The patch this nanobody covers on its target is mostly greasy: a loop near the start of the chain, a neighboring strand, a few large aromatic side chains, and the tail at the chain's far end. The target is an (S)-ureidoglycine aminohydrolase cupin domain-containing protein from a Planctomycetaceae bacterium. Cupins are compact proteins built around a β-barrel. Every structure and every binding outcome described here is a computer prediction; nothing was measured in a laboratory.

Target sequence: MSSVTMIHAYQYDLTDFPISPDLIIEGSPKSRIWIHAQSADKKVTHGVWDCTAGRFSWEYEWDEFAVTLEGGVTITPDDGEPITTSPGSFVYFPMGLKVIWQIDEYVKKSFTLRTPQPLEL

Starting binder sequence: QVQLQESGGGLVQAGGSLRLSCAASGSTLAVFTMGWYRQAPGKQRELVAAITLNGDEKYANSVKGRFTISRDNAANTVYLQMNSLKPEDTAVYYCNVKVLVGQFTLERYWGQGTQVTVSS

The predicted pose of the binder on its target:
């Protein structure tokens, strides 16, 4: 049906995507999302995500590849050293990873996630 | 816990209009796709219309041009405006919503259904 599609990261009104209160450690981080595309089998999902200042835990039930577009985040894995992202950072989150996210002001990223089963949105 | 409250069904003459609504409630909801399905006696439940979080709409061919789906994200409410109703539209209409219950884990919730009856 469609062939190539495109978005520009700053030309969409991202939609509220609340972080579960159980995951929030500090602050009132408010995240938003735009789902741009999925593969035909719906196992790969691509979009844009942003979030305001706060601290929360996150567990990856998928593989995720991300590129930071604006701002940054310090990501502390349970079993590793923290990393801090900035625009242009390419980050890989393997499935099963547990981390703490610390956002001082704001972060926007592209994401591509691969799920073991189709992700029906 | 997610709860769905449907309203707007009833009896109407062919050519008439009805508006269905369905409000999702619960603590801290992130509601993705919302939609309406219907089931006539002796038939399988079929999709009528759906609307994604981003506002993208999908319709069954039998209702295109006559029905309009919309949503109010602040109220977690979906609406179905049904115009030019036909006797073939007679069915129980069910609200369906997908709610985020984990980190990109979605669950489907169904309303109890509301009867729409279109008389000749």
């Amino acid at each position: 049906m469609s062939s190539v599609t495109m978005i520009h990261a700053y030309q969409y009104d991202l939609t509220d995507f609340p972080i579960s209160p159980d995951l929030i450690i500090e602050g009132s981080p408010k995240s938003r999302i735009w789902i741009h595309a999925q593969s035909a089998d719906k196992k790969v999902t691509h979009g844009v995500w942003d979030c305001t200042a706060g601290r929360f835990s996150w567990e990856y039930e998928w593989d995720e590849f991300a590129v930071t577009l604006e701002g940054g985040v310090t990501i502390t894995p349970d079993d590793g050293e923290p990393i801090t992202t900035s625009p242009g950072s390419f980050v890989y989150f393997p499935m099963g990873l547990k981390v703490i996210w610390q956002i001082d002001e704001y972060v926007k990223k592209s994401f591509t996630l691969r799920t073991p089963q189709p992700l029906e949105l | 816990q997610v709860q769905l409250q449907e309203s707007g069904g009833g009896l109407v003459q062919a050519g008439g209009s009805l508006r269905l609504s369905c409000a999702a409630s619960g603590s801290t909801l992130a509601v993705f796709t919302m939609g309406w399905y219907r089931q006539a006696p002796g038939k399988q439940r079929e999709l009528v219309a759906a609307i994604t979080l981003n506002g993208d709409e999908k319709y069954a061919n039998s209702v295109k041009g006559r029905f309009t789906i919309s949503r109010d994200n602040a109220a977690n409410t979906v609406y179905l405006q049904m115009n030019s109703l036909k006797p073939e539209d007679t069915a129980v209409y069910y609200c369906n919503v997908k709610v985020l219950v984990g980190q990109f884990t979605l669950e489907r919730y169904w309303g109890q259904g509301t009867q729409v009856t279109v008389s000749s």

Residues are numbered sequentially along each chain, so the binder's numbers may differ from standard antibody schemes.

In the starting design, F104 in CDR3 sits deepest in the greasy surface, packing on the target's F17, I33, W62, L113 and L119. L100 adds contact with F17, and L106 with L121. The side chain of K98 hydrogen-bonds to the backbone of L121. From CDR1, F32 packs on F17 and L121; from CDR2, L53 packs on T15, and N54 packs on W34 while its side chain hydrogen-bonds to the backbone of I35.

What happens when N54→Y/L106V changes one residue in CDR2 and one in CDR3? N54 holds W34 and I35 as just described, and L106 rests on L121 in the target's tail.

Result: predicted binding is stronger, so both edits enter the working design. Y54 now only grazes I35, while V106 packs on L119. The whole pose shifts, bringing T28 into a hydrogen bond with D16 and L29 against D16 and P18. These new CDR1 contacts may account for the gain, but the two edits can't be separated.

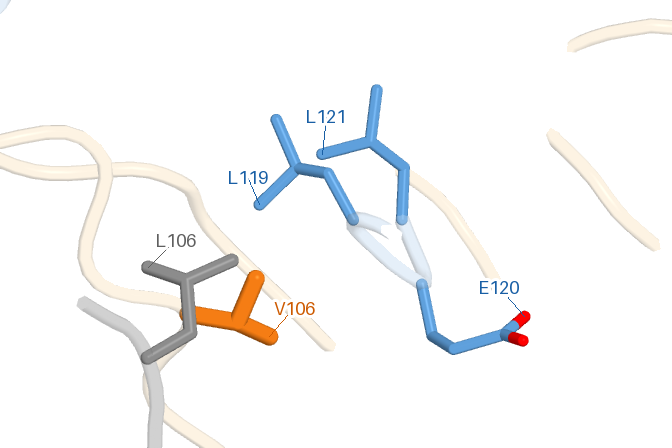
The L106V edit beside the target's L119, E120 and L121, with the old side chain in gray, the new one in orange and the target's residues in blue. Throughout, dashed lines are the polar contacts of just the one model drawn; the text counts only contacts that most of the models share.

Can the loops be trimmed with T28→S/A30→G/L100→A/G102→S? In the working design, T28 hydrogen-bonds to D16, A30 packs on T15, and L100 packs on F17, I35 and L121. G102 pairs with P18, backbone to backbone.

Result: the design ranks far worse, and the working design stands. The prediction doesn't settle on a reliable placement, so the new contacts can't be read. Shrinking L100 to alanine probably costs greasy contact, though four edits share this outcome.

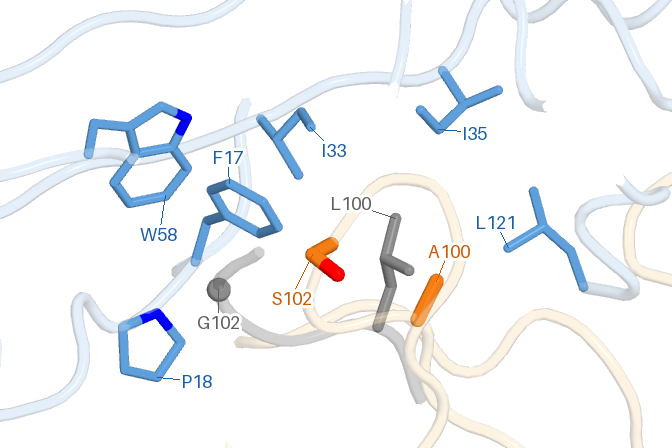
The L100A and G102S edits, laid onto the earlier design's pose, near the target's F17, P18, I33, I35, W58 and L121.

How does the interface respond to T28→N/F32→W/T33→L/F104→Y? T28 bonds to D16, F32 packs on I35 and L121, and the side chain of T33 hydrogen-bonds to the backbone of L121. F104 is surrounded by F17, I33, W62, F111 and L113.

Result: predicted affinity is much lower, and nothing is carried forward. No trustworthy pose emerges. One likely contributor is the hydroxyl that tyrosine brings into the greasy pocket around position 104, but the edits arrive together.

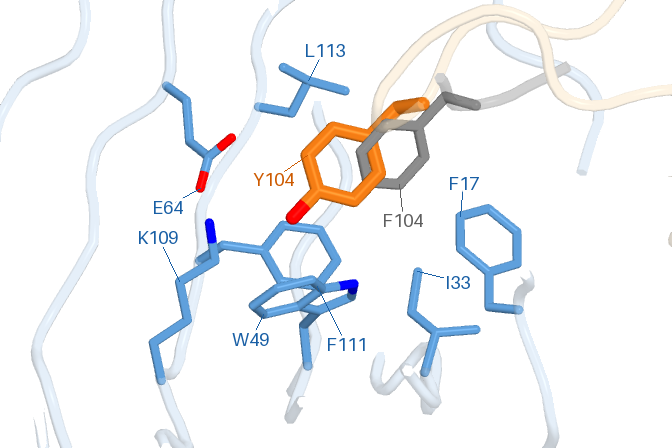
The F104Y edit near the target's F17, I33, W49, E64, K109, F111 and L113.

What do larger or more polar rings do in A30→Y/L100→F/F104→H? A30 packs on T15, L100 on F17, I35 and L121, and F104 fills the pocket just described.

Result: these edits are predicted to impair binding severely, and the working design is unchanged. The model again gives no dependable position for the binder. Histidine is more polar than phenylalanine, which may suit this greasy pocket poorly; the other two edits could matter as much.

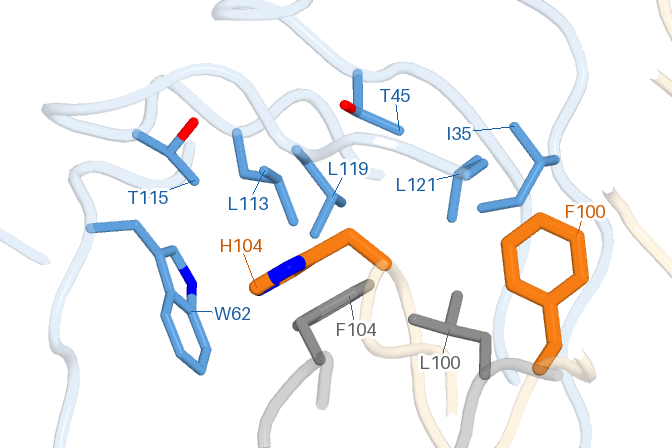
The F104H and L100F edits, laid onto the earlier design's pose, near the target's I35, T45, W62, L113, T115, L119 and L121.

Does the binder need its charge at the target's tail, as tested by T28→N/K98→L? T28 hydrogen-bonds to D16. K98 packs on L121, and its side chain hydrogen-bonds to the backbone of E120.

Result: the design ranks far worse, and both edits are dropped. The predicted placement is too uncertain to compare contacts. Leucine can't form the hydrogen bond that K98 makes, a plausible reason for the loss, although T28N can't be excluded.

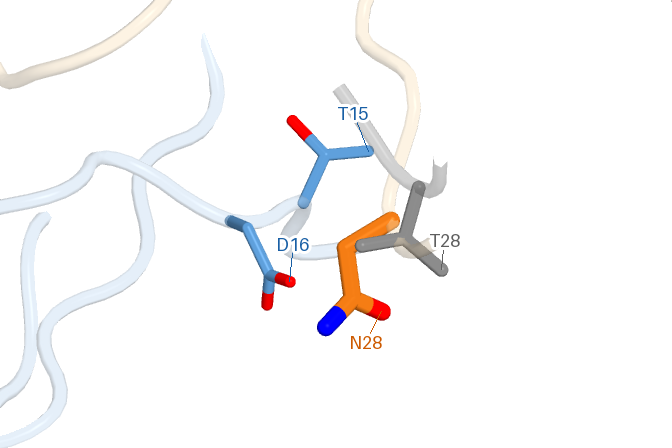
The T28N edit, laid onto the earlier design's pose, near the target's T15 and D16.

What follows from L29→G/K98→R/G102→S? L29 packs on D16 and P18, K98 holds the tail at E120 and L121, and G102 makes its backbone pairing with P18.

Result: the design ranks better, and all three edits join the working design. G29 only skims D16 and P18. R98 packs on L121 and hydrogen-bonds to its backbone, while S102 packs on W58. Elsewhere, L53 regains T15 and Y54 packs on W34 and I35, but the hydrogen bonds of T28 and T33 disappear. The fuller CDR2 contact may help, though no single edit can be credited.

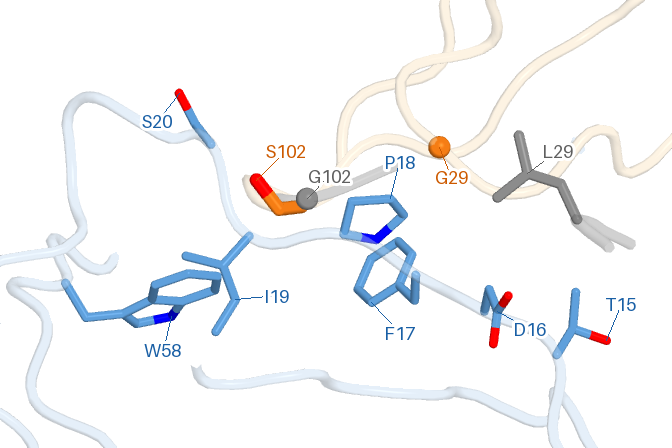
The G102S and L29G edits near the target's T15, D16, F17, P18, I19, S20 and W58.

Is there room for a larger greasy side chain in CDR1, with A30→L/T105→N? A30 lightly touches T15, D16 and F17, and T105 in CDR3 lightly touches L119.

Result: predicted binding is essentially level, so the working design keeps A30 and T105. L30 does pack on T15, but N105 has no lasting contact, L100 stops packing on I35, and R98 comes near K42, which carries the same positive charge. The gain at position 30 may simply be offset by these changes.

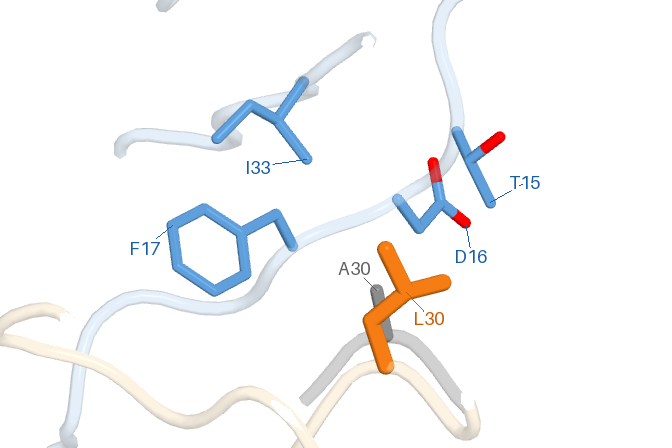
The A30L edit near the target's T15, D16, F17 and I33.

What if negative charges enter both loops through G29→D/S102→D, joined by F104→Y? G29 skims D16 and P18, S102 packs on W58, and F104 still fills its pocket.

Result: predicted affinity falls a long way, and the working design remains. The model can't place this binder with confidence. D29 would put a negative charge near the target's own D16, a possible source of repulsion, but the other two edits may share the blame.

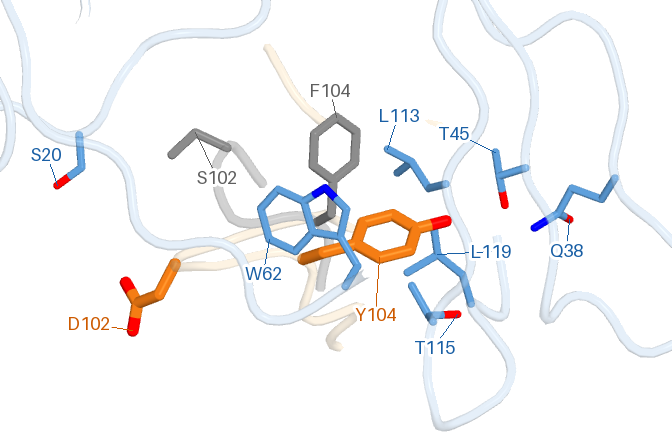
The F104Y and S102D edits, laid onto the earlier design's pose, near the target's S20, Q38, T45, W62, L113, T115 and L119.

What does A30→L/V101→Y/Q103→S/T105→N do? A30, V101 and T105 make only light contacts, V101 with F17. Q103 does more: it packs on L23 and W58, and its side chain hydrogen-bonds to the backbone of E59.

Result: the edits are predicted to improve binding, and all four are carried forward. L30 packs on T15 and F17. Y101 still only brushes F17, S103 gives up Q103's contacts for a light touch on W62, and N105 stays near L119. Since A30→L/T105→N alone left the ranking level, the addition of V101→Y/Q103→S appears to matter, but the visible contacts don't explain why.

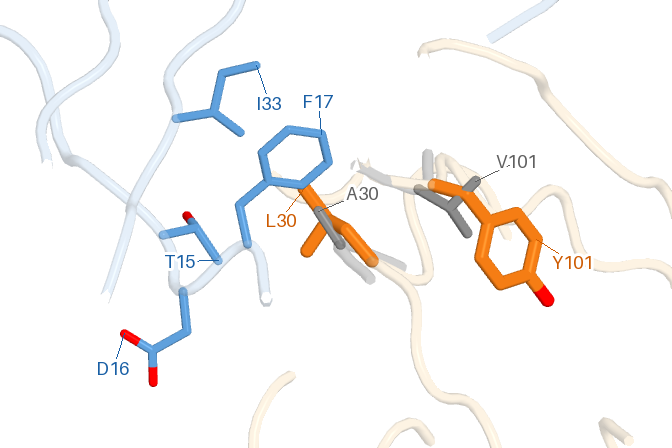
The A30L and V101Y edits near the target's T15, D16, F17 and I33.

How much do residues at the rim count, judging by T28→D/T52→S/E57→T? T28 merely grazes P18 by now, and T52 and E57, both in CDR2, have no steady contact with the target.

Result: the ranking barely moves, and the working design is kept. The three new side chains touch the target as little as the old ones did, and R98 is no longer close to K42. Positions with so little contact probably have little to lose.

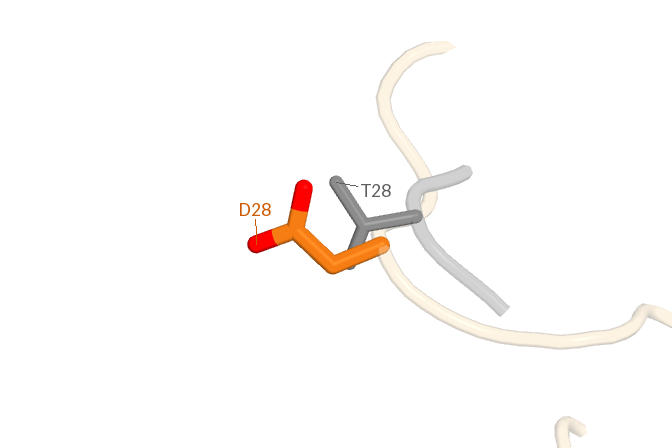
The T28D edit, with no target residue close enough to be drawn.

Can aliphatic side chains replace two aromatic ones, in Y54→I/F104→L? Y54 packs on W34 and I35, and its side chain hydrogen-bonds to the backbone of I35. F104 packs on F17, I33, W62 and L113.

Result: predicted binding is far weaker, so both aromatic residues stay. I54 only brushes W34, I35 and H36, and L104 keeps W62 and L113 but loses F17 and I33. Both replacements lack an aromatic ring, which probably leaves the greasy surface less well covered.

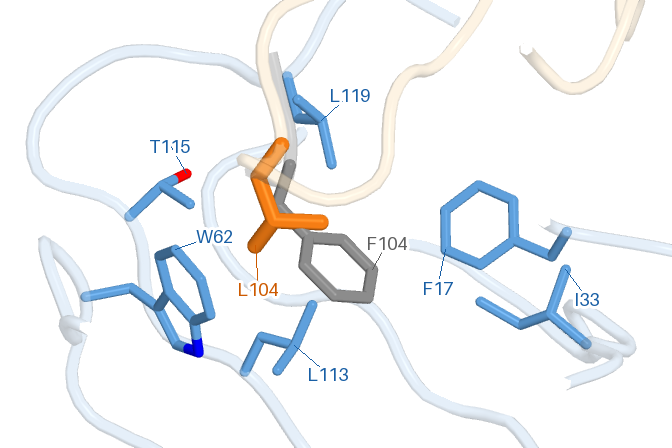
The F104L edit near the target's F17, I33, W62, L113, T115 and L119.

What changes with T28→G/L30→Y/L53→M/S102→T? T28 grazes P18, L30 packs on T15 and F17, L53 packs on T15, and S102 packs on F17 and W58.

Result: the design ranks worse, and none of the edits is adopted. Y30 keeps L30's contacts and adds I33, while T102 touches the same residues as S102. The clearest visible loss is at M53, which now touches T15 only lightly; that may contribute, but it hasn't been tested alone.

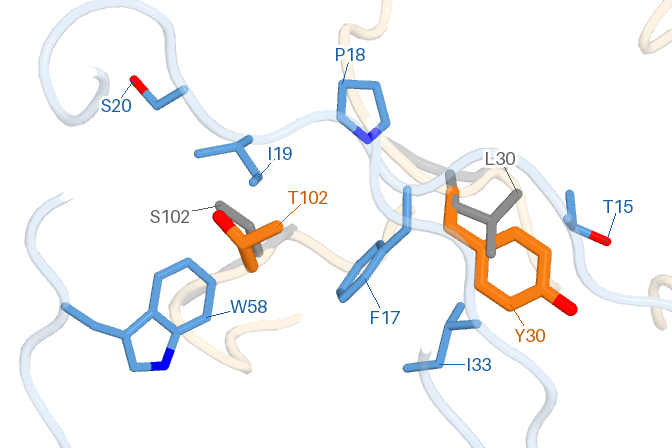
The S102T and L30Y edits near the target's T15, F17, P18, I19, S20, I33 and W58.

How does a polar amide fare in the pocket, with S102→T/F104→N? S102 packs on F17 and W58, and F104 on F17, I33, W62 and L113.

Result: predicted affinity is lower, and the working design stands. T102 keeps both of its contacts, whereas N104 packs only on W62. Asparagine is smaller and more polar than phenylalanine, a likely reason for the poorer fit to these greasy neighbors.

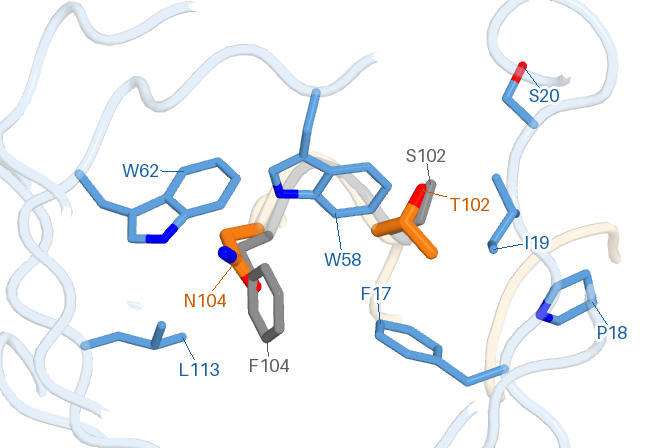
The S102T and F104N edits near the target's F17, P18, I19, S20, W58, W62 and L113.

Is the ring at position 101 important, as probed by Y101→I/S102→T? Y101 only brushes F17, and S102 packs on F17 and W58.

Result: these edits are predicted to impair binding, and they are not kept. I101 brushes F17 just as Y101 did. T102 stays on W58 and its side chain gains a hydrogen bond to the backbone of P18, but it no longer packs on F17. These mixed changes don't clearly explain the drop.

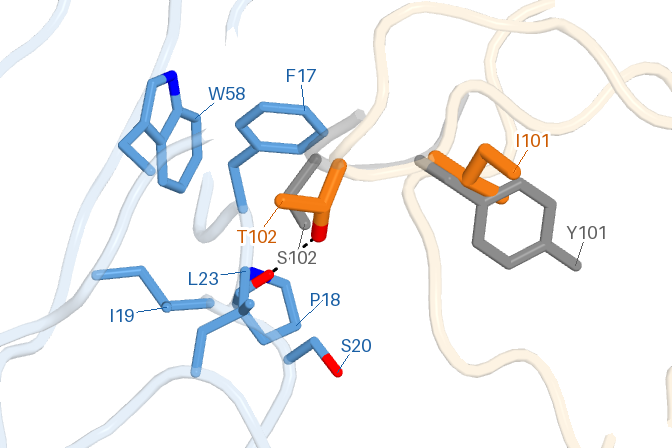
The S102T and Y101I edits near the target's F17, P18, I19, S20, L23 and W58.

What if both CDR2 and the tail contact are altered, by Y54→D/R98→G/N105→Y/V106→I? Y54 holds W34 and I35. R98 packs on L121 and its side chain hydrogen-bonds to the backbone of E120 and L121, despite sitting near K42. N105 grazes L119, and V106 packs on L119, E120 and L121.

Result: the design ranks far worse, and the earlier residues are retained. D54, G98 and Y105 all lack steady contact, and L53 comes off T15. I106 keeps all of V106's contacts. Glycine has no side chain with which to replace R98's hold on the tail, which may explain part of the loss.

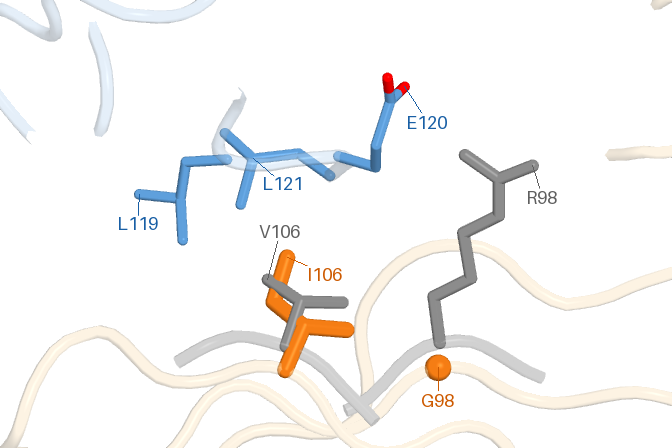
The V106I and R98G edits near the target's L119, E120 and L121.

How does the surface take L30→T/S102→I/F104→Y/V106→Y? L30 packs on T15 and F17, S102 on F17 and W58, F104 in its pocket, and V106 along the tail from L119 to L121.

Result: predicted binding is much weaker, and the working design doesn't change. Its placement is too doubtful for any contact to be trusted. Threonine is smaller and more polar than leucine, so it may cover the greasy part of F17 less well, but the effect can't be pinned on one edit.

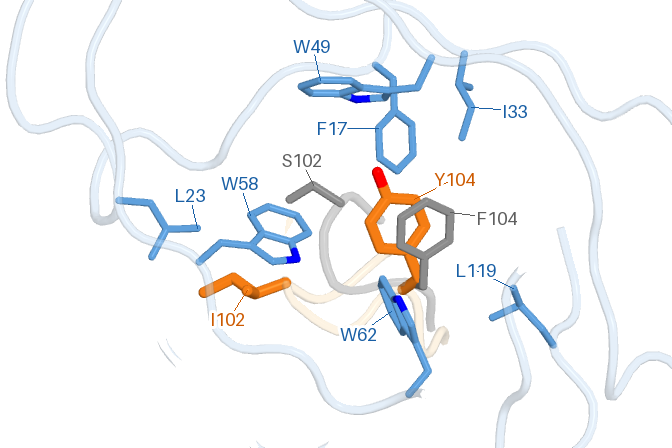
The F104Y and S102I edits near the target's F17, L23, I33, W49, W58, W62 and L119.

Do near-relatives serve as well in F32→V/L53→F/Y54→H/R98→H? F32 packs on I35 and L121, L53 on T15, Y54 on W34 and I35, and R98 on L121 with its hydrogen bonds to the tail.

Result: the design ranks far worse, and all four edits are rejected. V32 loses I35, F53 trades T15 for a light touch on W34, H54 keeps its hydrogen bond but not its packing on I35, and H98 no longer bonds to E120. T33 does regain its hydrogen bond to L121. Valine's smaller size probably contributes to the loss of contact at position 32, one of several weakened spots.

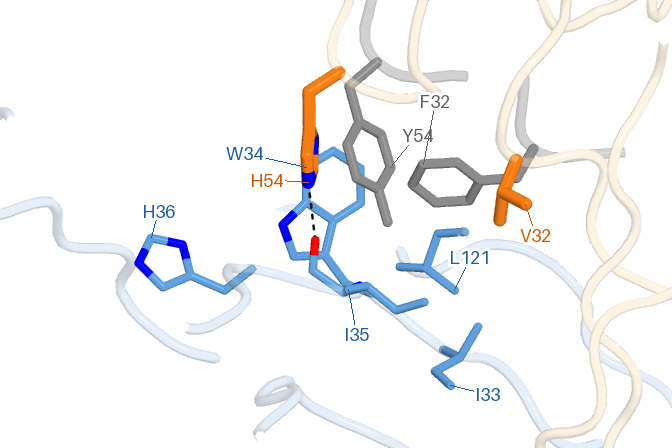
The Y54H and F32V edits near the target's I33, W34, I35, H36 and L121.

The best design overall is therefore the one formed by A30→L/V101→Y/Q103→S/T105→N on top of the earlier gains. It is predicted to rank far better than the start, with moderate confidence in its interface.

Final binder sequence: QVQLQESGGGLVQAGGSLRLSCAASGSTGLVFTMGWYRQAPGKQRELVAAITLYGDEKYANSVKGRFTISRDNAANTVYLQMNSLKPEDTAVYYCNVRVLYSSFNVERYWGQGTQVTVSS

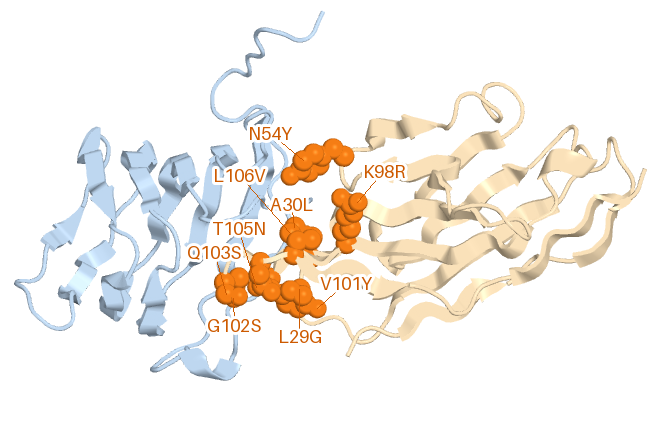
The whole final complex, with the target in pale blue, the binder in pale orange, and the side chains that differ from the start shown as orange spheres.

What does this target want from a binder? Above all, the predictions favor phenylalanine at 104, against the target's F17, I33, W62 and L113. Tyrosine, histidine, leucine and asparagine there all appear in designs that rank lower, though always alongside other edits. Around that center, they favor leucine at 100 and phenylalanine at 32 for greasy contact, leucine at 30 and 53 beside T15, and tyrosine at 54 to cover W34 and I35.

At the tail, a long, positively charged side chain at 98 looks best, with arginine in the final design; leucine, glycine and histidine all sit in losing groups. Valine at 106 packs along the same tail. Serine at 102 suits the space by F17 and W58, while threonine, aspartate and isoleucine accompany losses.

The predictions advise against putting polar groups in the pocket or trimming the residues that cover it. Positions 28, 52 and 57 look more forgiving, at least for the one set of swaps that left the ranking level. Because edits were nearly always tested in groups, these are preferences to test one at a time, not settled rules.